# Nanobody design against a Saprospiraceae fibronectin type III protein

Target, a fibronectin type III domain-containing protein from a Saprospiraceae bacterium: MKQFIIILLCSMHLNAWSIDPPKNVTAVEVTTTTALIIWDEVDQYCNYLLRYRIRISPGVYAEWEPWQNYNGGQFNSHLFENLEPATFYQYEIFTSIRKENSQIVTNWFETK

Starting nanobody, numbered sequentially like the target: EVQLVESGGGLVQAGGSLRLSCVASGITLGVGPRAWYRQPPGNERDWVATITRTRTYYADSVKGRFTVSRDNAKNTLYLQMNSLEPEDTATYYCWDGRNDIWGQGTLVTVSS

Co-folded model of the target and the binder:
């Protein structure tokens, strides 16, 4: 019962079987070397995949760091660590369940 | 006051080497990314290399030939340029990511 409801909530806004992307994704508690990414609380049985890349110069980004697979469980946040200070980062997040992926949400933050 | 002063440019034969220096005052090199750019005659400024606290990054055109490094004791950023080609002819600028400032440039001319 509970597990069925949680799985259904992850897919509730689907046209057929498409999965909704995470909503209201933002960076909070940004320090010199960390950034906490948060998004709207959703079904506990979704997977979230996040990655970031450093802006190494105006108009130039490094290659993406590897995807970090984050099982949603009871959490709707992810901590990026070991970042460079005073630096722009671009990040991506999407929701995944089984072999279906949502559209990617892209945002940015600047470390202190 | 934060200032960047490049030096080490000059005339060199193809296949030769030069080492550029960028001396910074009013900042500590270990904070934020530092980069080298170059502006070939009559062209736009192109990114060359970036150094952060933990990593270095290079444009494909200079990879394996150029090395960016720093000396924190001298508050200086370096660009070691080896196997120089006429296409490397440009004014070379250093950039400080924390303050978003540029040096005045040093001219490198590579003759065939």
């Amino acid at each position: 019962m509970k597990q069925f409801i949680i799985i259904l909530l992850c897919s509730m806004h689907l046209n057929a079987w498409s999965i909704d992307p995470p909503k209201n994704v933002t960076a909070v508690e940004v320090t010199t070397t960390t950034a906490l990414i948060i998004w709207d609380e959703v079904d506990q049985y979704c997977n979230y995949l996040l990655r970031y890349r450093i802006r190494i110069s105006p108009g130039v980004y490094a290659e993406w760091e590897p995807w970090q697979n984050y099982n949603g469980g009871q959490f709707n946040s992810h901590l990026f660590e070991n970042l460079e200070p005073a630096t722009f980062y671009q990040y991506e997040i999407f929701t995944s369940i089984r072999k279906e992926n949502s559209q990617i949400v892209t945002n940015w933050f600047e470390t202190k | 006051e934060v200032q960047l002063v490049e030096s080490g440019g000059g005339l060199v034969q193809a296949g030769g080497s030069l080492r550029l220096s960028c001396v910074a005052s009013g900042i500590t090199l270990g904070v934020g990314p530092r980069a080298w750019y170059r502006q070939p005659p009559g062209n736009e400024r192109d990114w060359v290399a970036t150094i952060t606290r933990t990593r270095t990054y290079y444009a494909d055109s200079v990879k394996g030939r150029f090395t960016v490094s720093r000396d924190n004791a001298k508050n200086t950023l370096y660009l070691q340029m080896n196997s120089l080609e006429p296409e490397d002819t440009a004014t070379y600028y250093c950039w400080d990511g924390r303050n978003d400032i540029w040096g005045q440039g040093t001219l490198v001319t590579v003759s065939s």

None of these binders has been made or tested; all structures and binding effects are computed.

## Step 1: T52H + W95Y

Q: Does T52H + W95Y likely improve, impair or maintain binding?

A: It likely impairs it severely. In the parent, here the starting design, CDR2's Thr52 hydrogen-bonds to target Glu84, and CDR3's Trp95 rests against target Ser57 and Pro58. The variant has no reliable pose, and either replacement could be responsible.

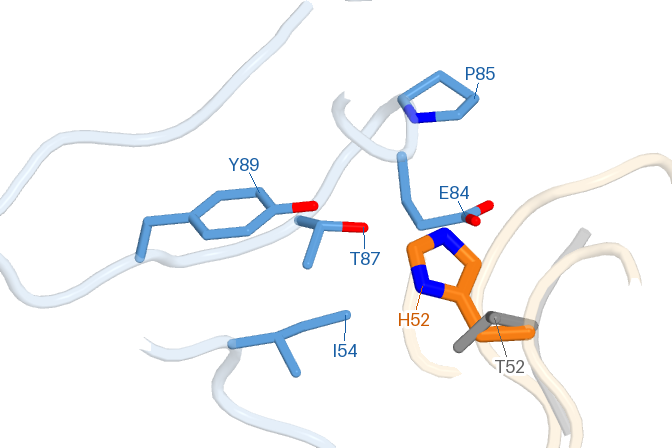
T52H overlaid on the parent's pose near target Glu84, with the old side chain gray, the new one orange and target residues blue. Only one of the repeated predictions is pictured each time, with dashes for its possible hydrogen bonds; the text follows the consensus of the predictions, so the two can differ.

## Step 2: Y57W

Q: Is predicted binding preserved with Y57W?

A: Preserved and improved, making this the new parent. Like tyrosine, Trp57 in CDR2 lies against target Ile56 and Ala62, but it also reaches Ile54. Covering more hydrophobic surface probably outweighs the hydrogen bonds lost at binder Thr50 and Thr54.

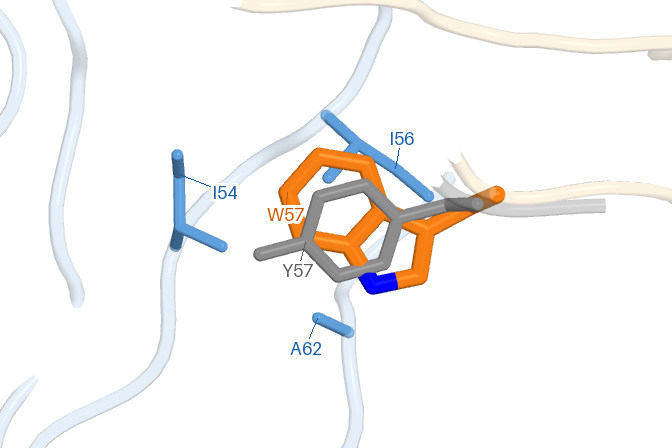
Y57W beside target Ile54, Ile56 and Ala62.

## Step 3: V31Y + G32Y

Q: Any predicted binding penalty from V31Y + G32Y?

A: Yes, a penalty. In CDR1, Tyr32 settles against target Pro85 and Ala86, which glycine only grazes, but Tyr31 gives up valine's packing on Pro85. Binder Tyr37 loses its hydrogen bond to target Ser57 while Thr50 gains one, so the added bulk seems merely to reshuffle contacts.

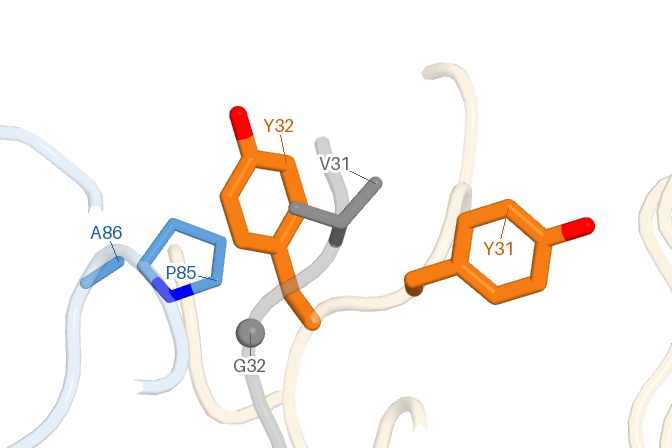
V31Y + G32Y beside target Pro85 and Ala86.

## Step 4: W57F + G97S

Q: What is the expected effect of W57F + G97S on binding?

A: It likely impairs it. Phe57 keeps tryptophan's partners, and Ser97, like glycine, only brushes target Ala86. The smaller ring may bury less surface, and binder Arg98 comes off Ala86. Two regained CDR2 hydrogen bonds do not compensate.

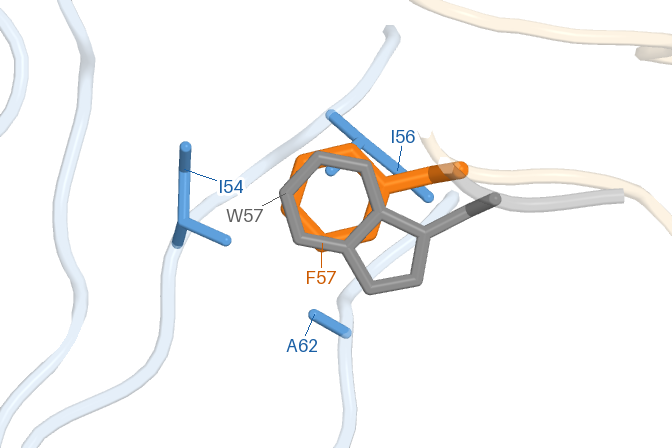
W57F beside target Ile54, Ile56 and Ala62.

## Step 5: T52S + R98V

Q: Does modelled binding hold up with T52S + R98V?

A: No, it's reduced. Ser52 retains threonine's contacts with target Glu84, but the short Val98 hardly reaches target Ala86, where arginine packs. Binder Trp57 also loses target Ala62. These losses may explain the decline, though neither replacement is isolated.

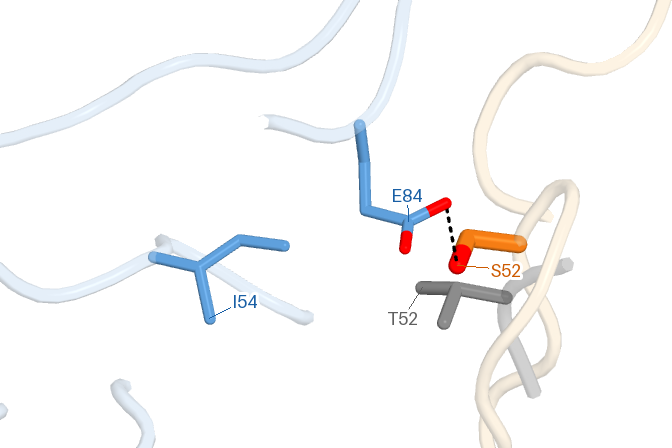
T52S near target Ile54 and Glu84.

## Step 6: P33I + R53P + T54N

Q: Is a binding cost predicted for P33I + R53P + T54N?

A: Yes, there is a cost. Ile33 packs against target Ile56, which proline only skims, and Asn54 engages target Glu84 more fully than threonine does. However, Pro53 has no backbone NH and loses arginine's backbone hydrogen bond to Glu84, a possible cause.

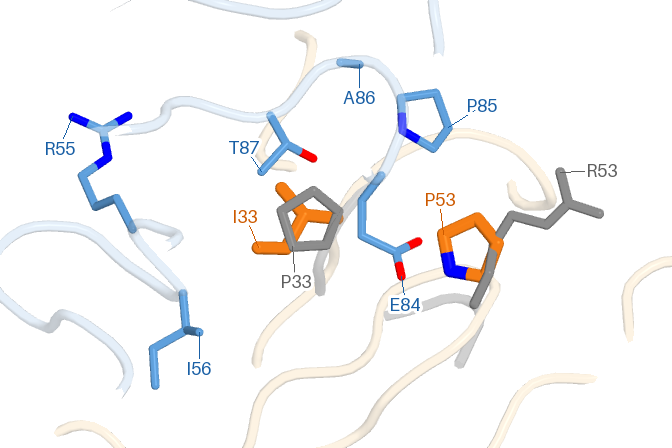
P33I + R53P near target Ile56, Glu84 and Pro85.

## Step 7: G32E + T50R

Q: Would you expect G32E + T50R to improve, impair or maintain binding?

A: It likely impairs it badly, and no dependable pose emerges. The parent's Thr50 sits against target Ile56 and hydrogen-bonds to its backbone, a snug site that may not admit arginine. Glu32, placing a charge near target Pro85 and Ala86, could also contribute.

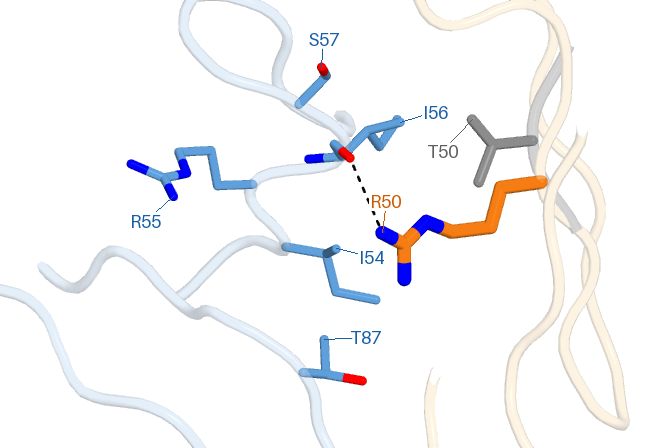
T50R near target Ile56 and Ser57.

## Step 8: P33L + R53S + G97F

Q: Is binding predicted to survive P33L + R53S + G97F?

A: It survives and improves, and this becomes the parent. Leu33 packs against target Ile54, Ser53 adds a side-chain hydrogen bond to Glu84, and Phe97 covers target Ile56, Ser57 and Pro58, which glycine does not reach.

The pose shifts, costing binder Tyr37 some contacts and Thr52 its hydrogen bond. Better hydrophobic coverage plausibly pays for this, but the credit belongs to the trio.

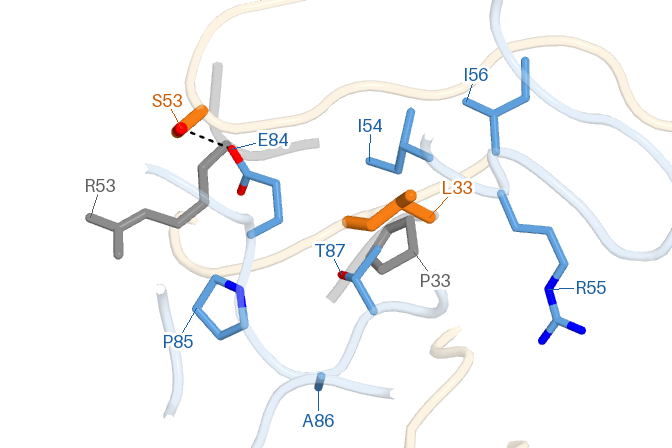
P33L + R53S near target Ile54 and Glu84.

## Step 9: T50W + W57F

Q: Any modelled penalty from T50W + W57F?

A: Yes, a heavy one, with no trustworthy pose. Both binder positions touch target Ile56 in the parent. Phe57 still docks in step 4, so crowding by Trp50 is the likelier cause, though the parent has since changed.

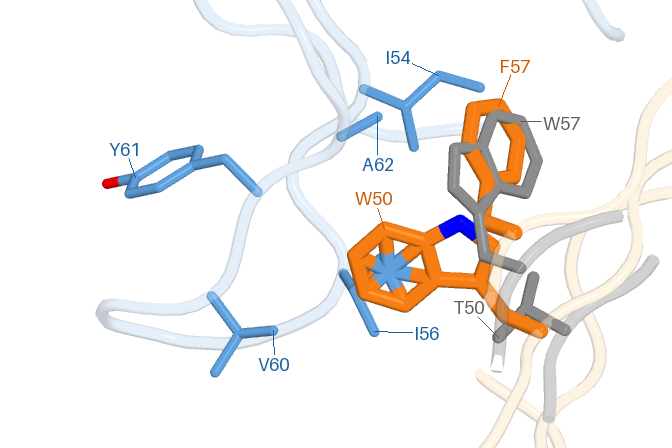
T50W + W57F near target Ile54, Ile56 and Ala62.

## Step 10: G32Y + T52K

Q: Estimate how G32Y + T52K affects binding.

A: It likely impairs it greatly, leaving the pose uncertain. Lysine might seem a natural partner for target Glu84, against which Thr52 packs. Yet Tyr32 docks in step 3, whereas neither variant with a large residue at 52 does, suggesting that space there is tight.

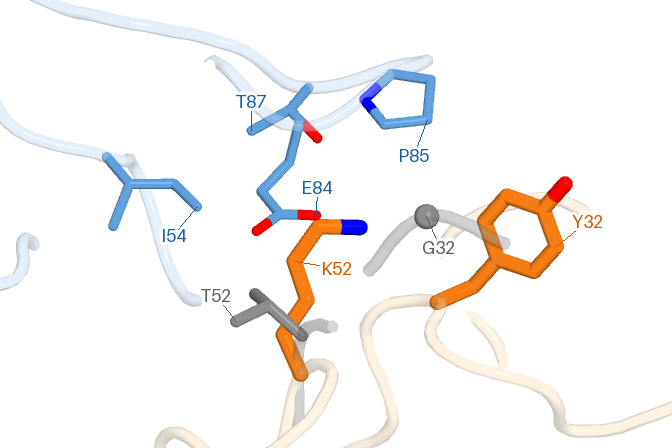
G32Y + T52K near target Glu84 and Pro85.

## Step 11: L33E

Q: Is predicted binding retained with L33E?

A: No, it's sharply reduced. Leucine's packing on target Ile54 gives way to glancing contacts, and binder Phe97 moves off target Ser57 and Pro58 toward Phe88. A carboxylate probably suits this hydrophobic spot poorly, especially with target Glu84 nearby.

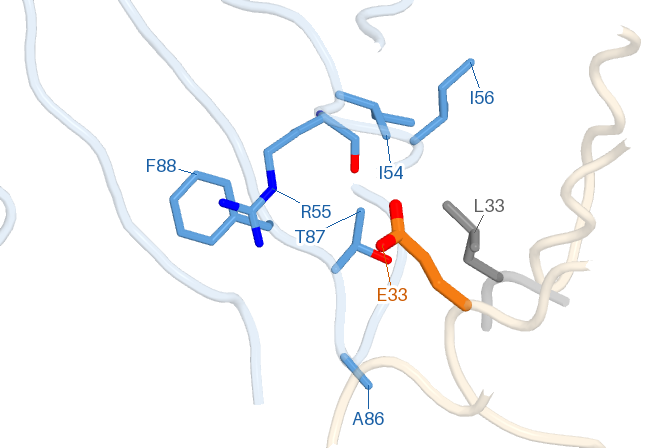
L33E near target Ile54, Ile56 and Thr87.

## Step 12: S53G + W95Y

Q: Does S53G + W95Y carry a predicted binding penalty?

A: Yes, it does. Gly53 loses both the side-chain and backbone hydrogen bonds that serine makes to target Glu84. Tyr95 finds no lasting contact, whereas tryptophan reaches target Pro58. Either loss could matter.

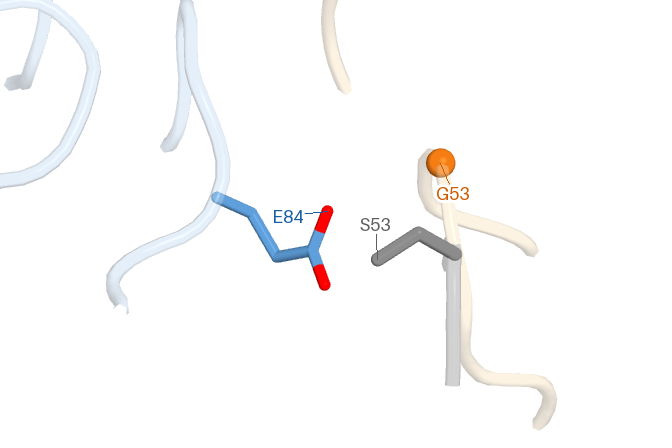
S53G beside target Glu84.

## Step 13: L33F + F97N

Q: Is L33F + F97N likely to strengthen, weaken or maintain binding?

A: It likely weakens it greatly. Phe33 loses leucine's hold on target Ile54, so hydrophobicity alone seems insufficient there. The smaller, polar Asn97 leaves target Ile56, Ser57 and Pro58 and just grazes Ala86.

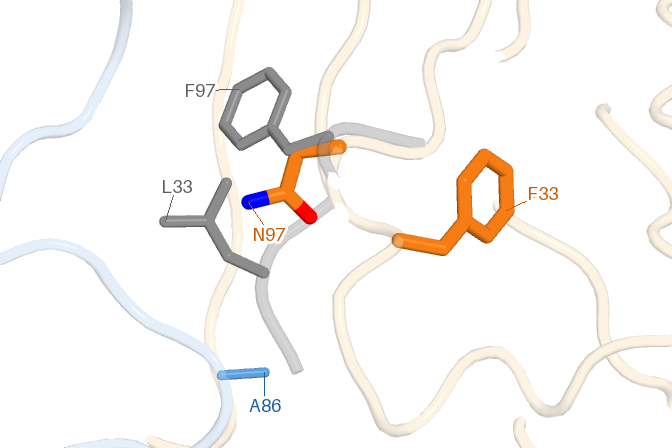
L33F + F97N near target Ala86, with the parent overlaid on the variant's pose.

## Step 14: R98Y

Q: Is modelled binding preserved with R98Y?

A: No, it's reduced. Tyr98 still leans on target Ala86 but lacks arginine's hydrogen bond to the backbone of target Thr111. Binder Val31 and Phe97 also lose contacts. Arginine's flexible reach may fit this edge better than a ring.

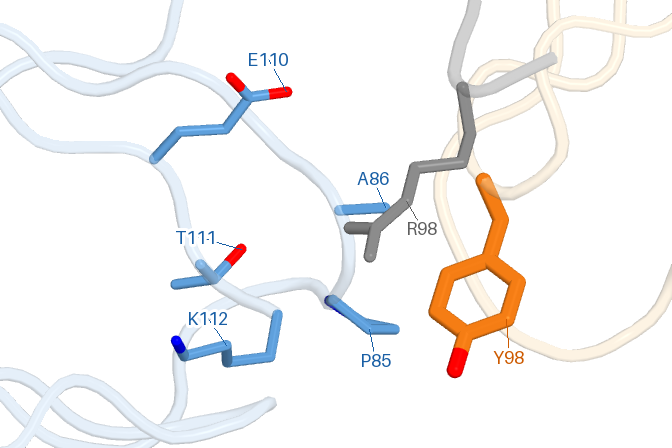
R98Y near target Ala86 and Thr111.

## Step 15: W57V

Q: Any expected binding cost from W57V?

A: Yes, a large one, and no convincing pose remains. Valine is hydrophobic but probably too short to span target Ile54, Ile56 and Ala62 as tryptophan does.

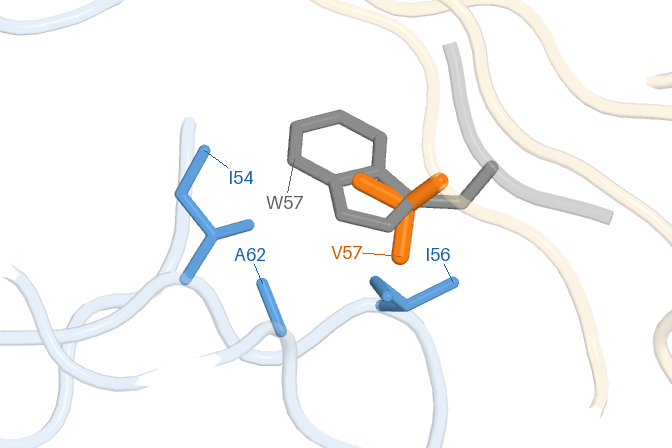
W57V beside target Ile54, Ile56 and Ala62.

## Step 16: R34N + T52S

Q: Predict whether R34N + T52S improves, impairs or maintains binding.

A: It likely improves it, giving a new parent. Neither arginine nor asparagine at 34 touches the target steadily, and Ser52 packs on target Glu84 as threonine does. Binder Leu33 gains target Glu84 and Thr87, while Phe97 loses Pro58.

The benefit may be indirect, through a better-seated Leu33. T52S also appears in step 5's unfavorable pair, so it cannot be credited alone.

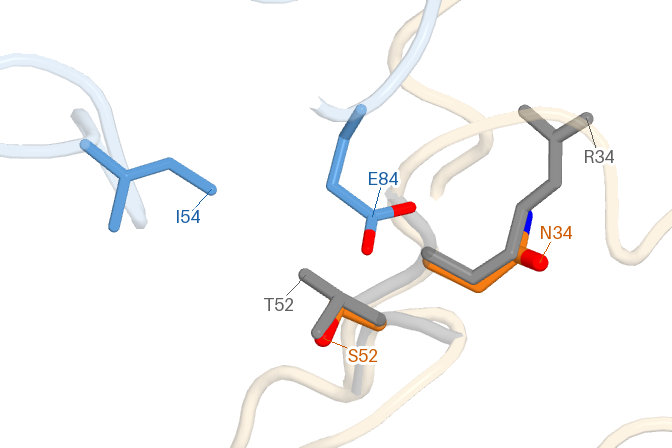
T52S from R34N + T52S, near target Ile54 and Glu84.

## Step 17: L33P + F97S

Q: Does predicted binding hold up with L33P + F97S?

A: No, it falls steeply. Pro33 keeps only target Thr87, losing Ile54 and Glu84, and Ser97 abandons target Ile56 and Ser57. Binder Tyr37 and Ser52 gain hydrogen bonds, but these apparently cannot replace the lost packing.

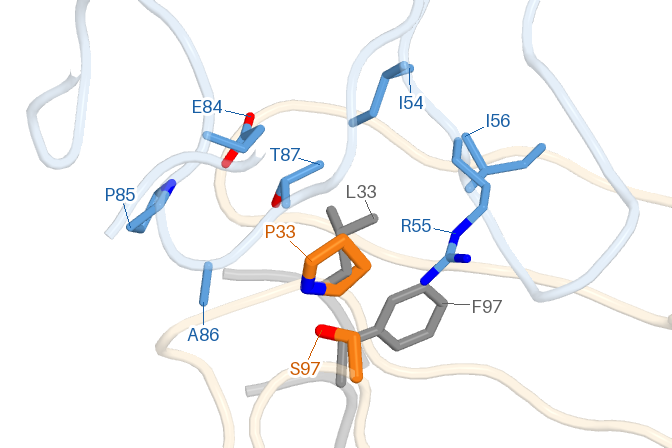
L33P + F97S near target Ile54, Ile56 and Thr87.

## Step 18: G32R + L33Y + R55K

Q: Any predicted penalty from G32R + L33Y + R55K?

A: Yes, a severe one, with no credible pose. Tyr33 may be too bulky for leucine's niche, Arg32 enlarges a position that only skims the target, and Lys55 may alter arginine's salt bridge to target Glu65. Their effects cannot be separated.

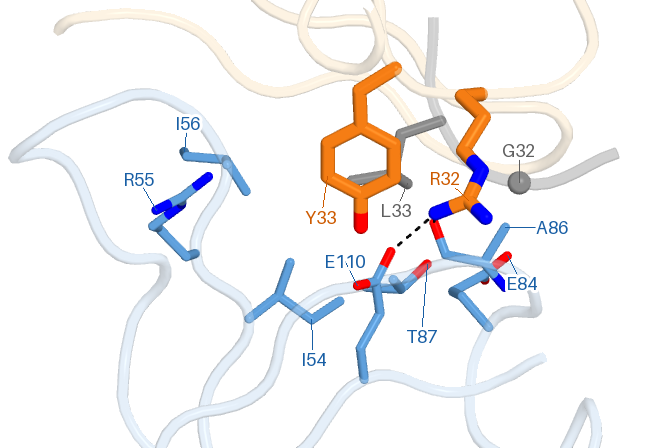
G32R + L33Y near target Ile54, Glu84 and Thr87.

## Step 19: L33N

Q: Estimate whether L33N improves, impairs or maintains binding.

A: It likely impairs it severely, and the pose becomes unreliable. Asparagine is close to leucine in size but polar, suggesting that the niche formed by target Ile54, Glu84 and Thr87 needs a nonpolar occupant.

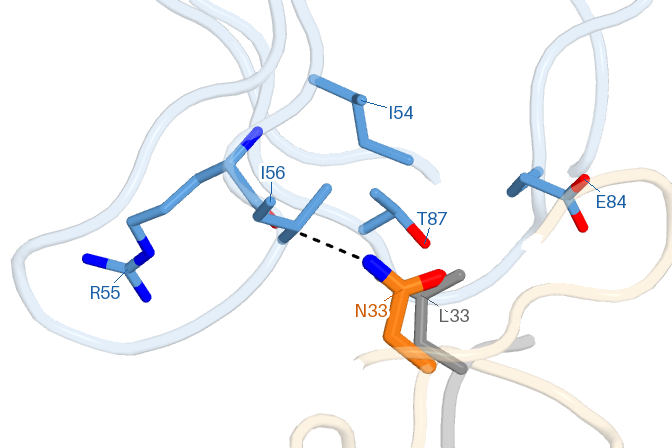
L33N near target Ile54, Glu84 and Thr87.

## What this target wants

The best design comes from step 16 and carries P33L + R34N + T52S + R53S + Y57W + G97F. It has a confidently modelled interface and is predicted to bind far better than the starting design.

Final sequence: EVQLVESGGGLVQAGGSLRLSCVASGITLGVGLNAWYRQPPGNERDWVATISSTRTWYADSVKGRFTVSRDNAKNTLYLQMNSLEPEDTATYYCWDFRNDIWGQGTLVTVSS

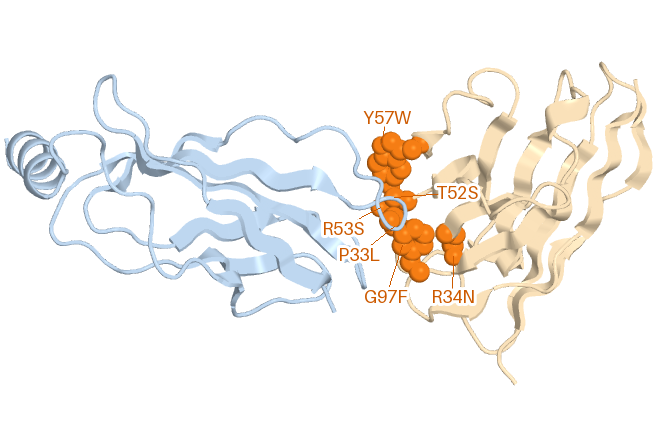
The final complex, with the target pale blue, the binder pale orange and side chains that differ from the start as orange spheres.

The predictions favor hydrophobic coverage of target Ile54 and Ile56 and the adjoining loop. On the binder, that means leucine at 33, tryptophan at 57 and, with less direct evidence, Phe97 and Trp95. Framework Trp47 and Tyr37, never varied, add packing and a hydrogen bond to target Ser57.

Small hydroxyl-bearing residues appear to suit binder position 50, against target Ile56, and positions 52 and 53, beside target Glu84. At the edges, binder Arg55 pairs with target Glu65, and Arg98 rests on target Ala86.

The predictions argue against polar or acidic residues at 33 and a small side chain at 57. Combined replacements also caution against aromatic rings at 33, bulk at 32, 50 or 52, and trading hydrophobic packing for extra hydrogen bonds.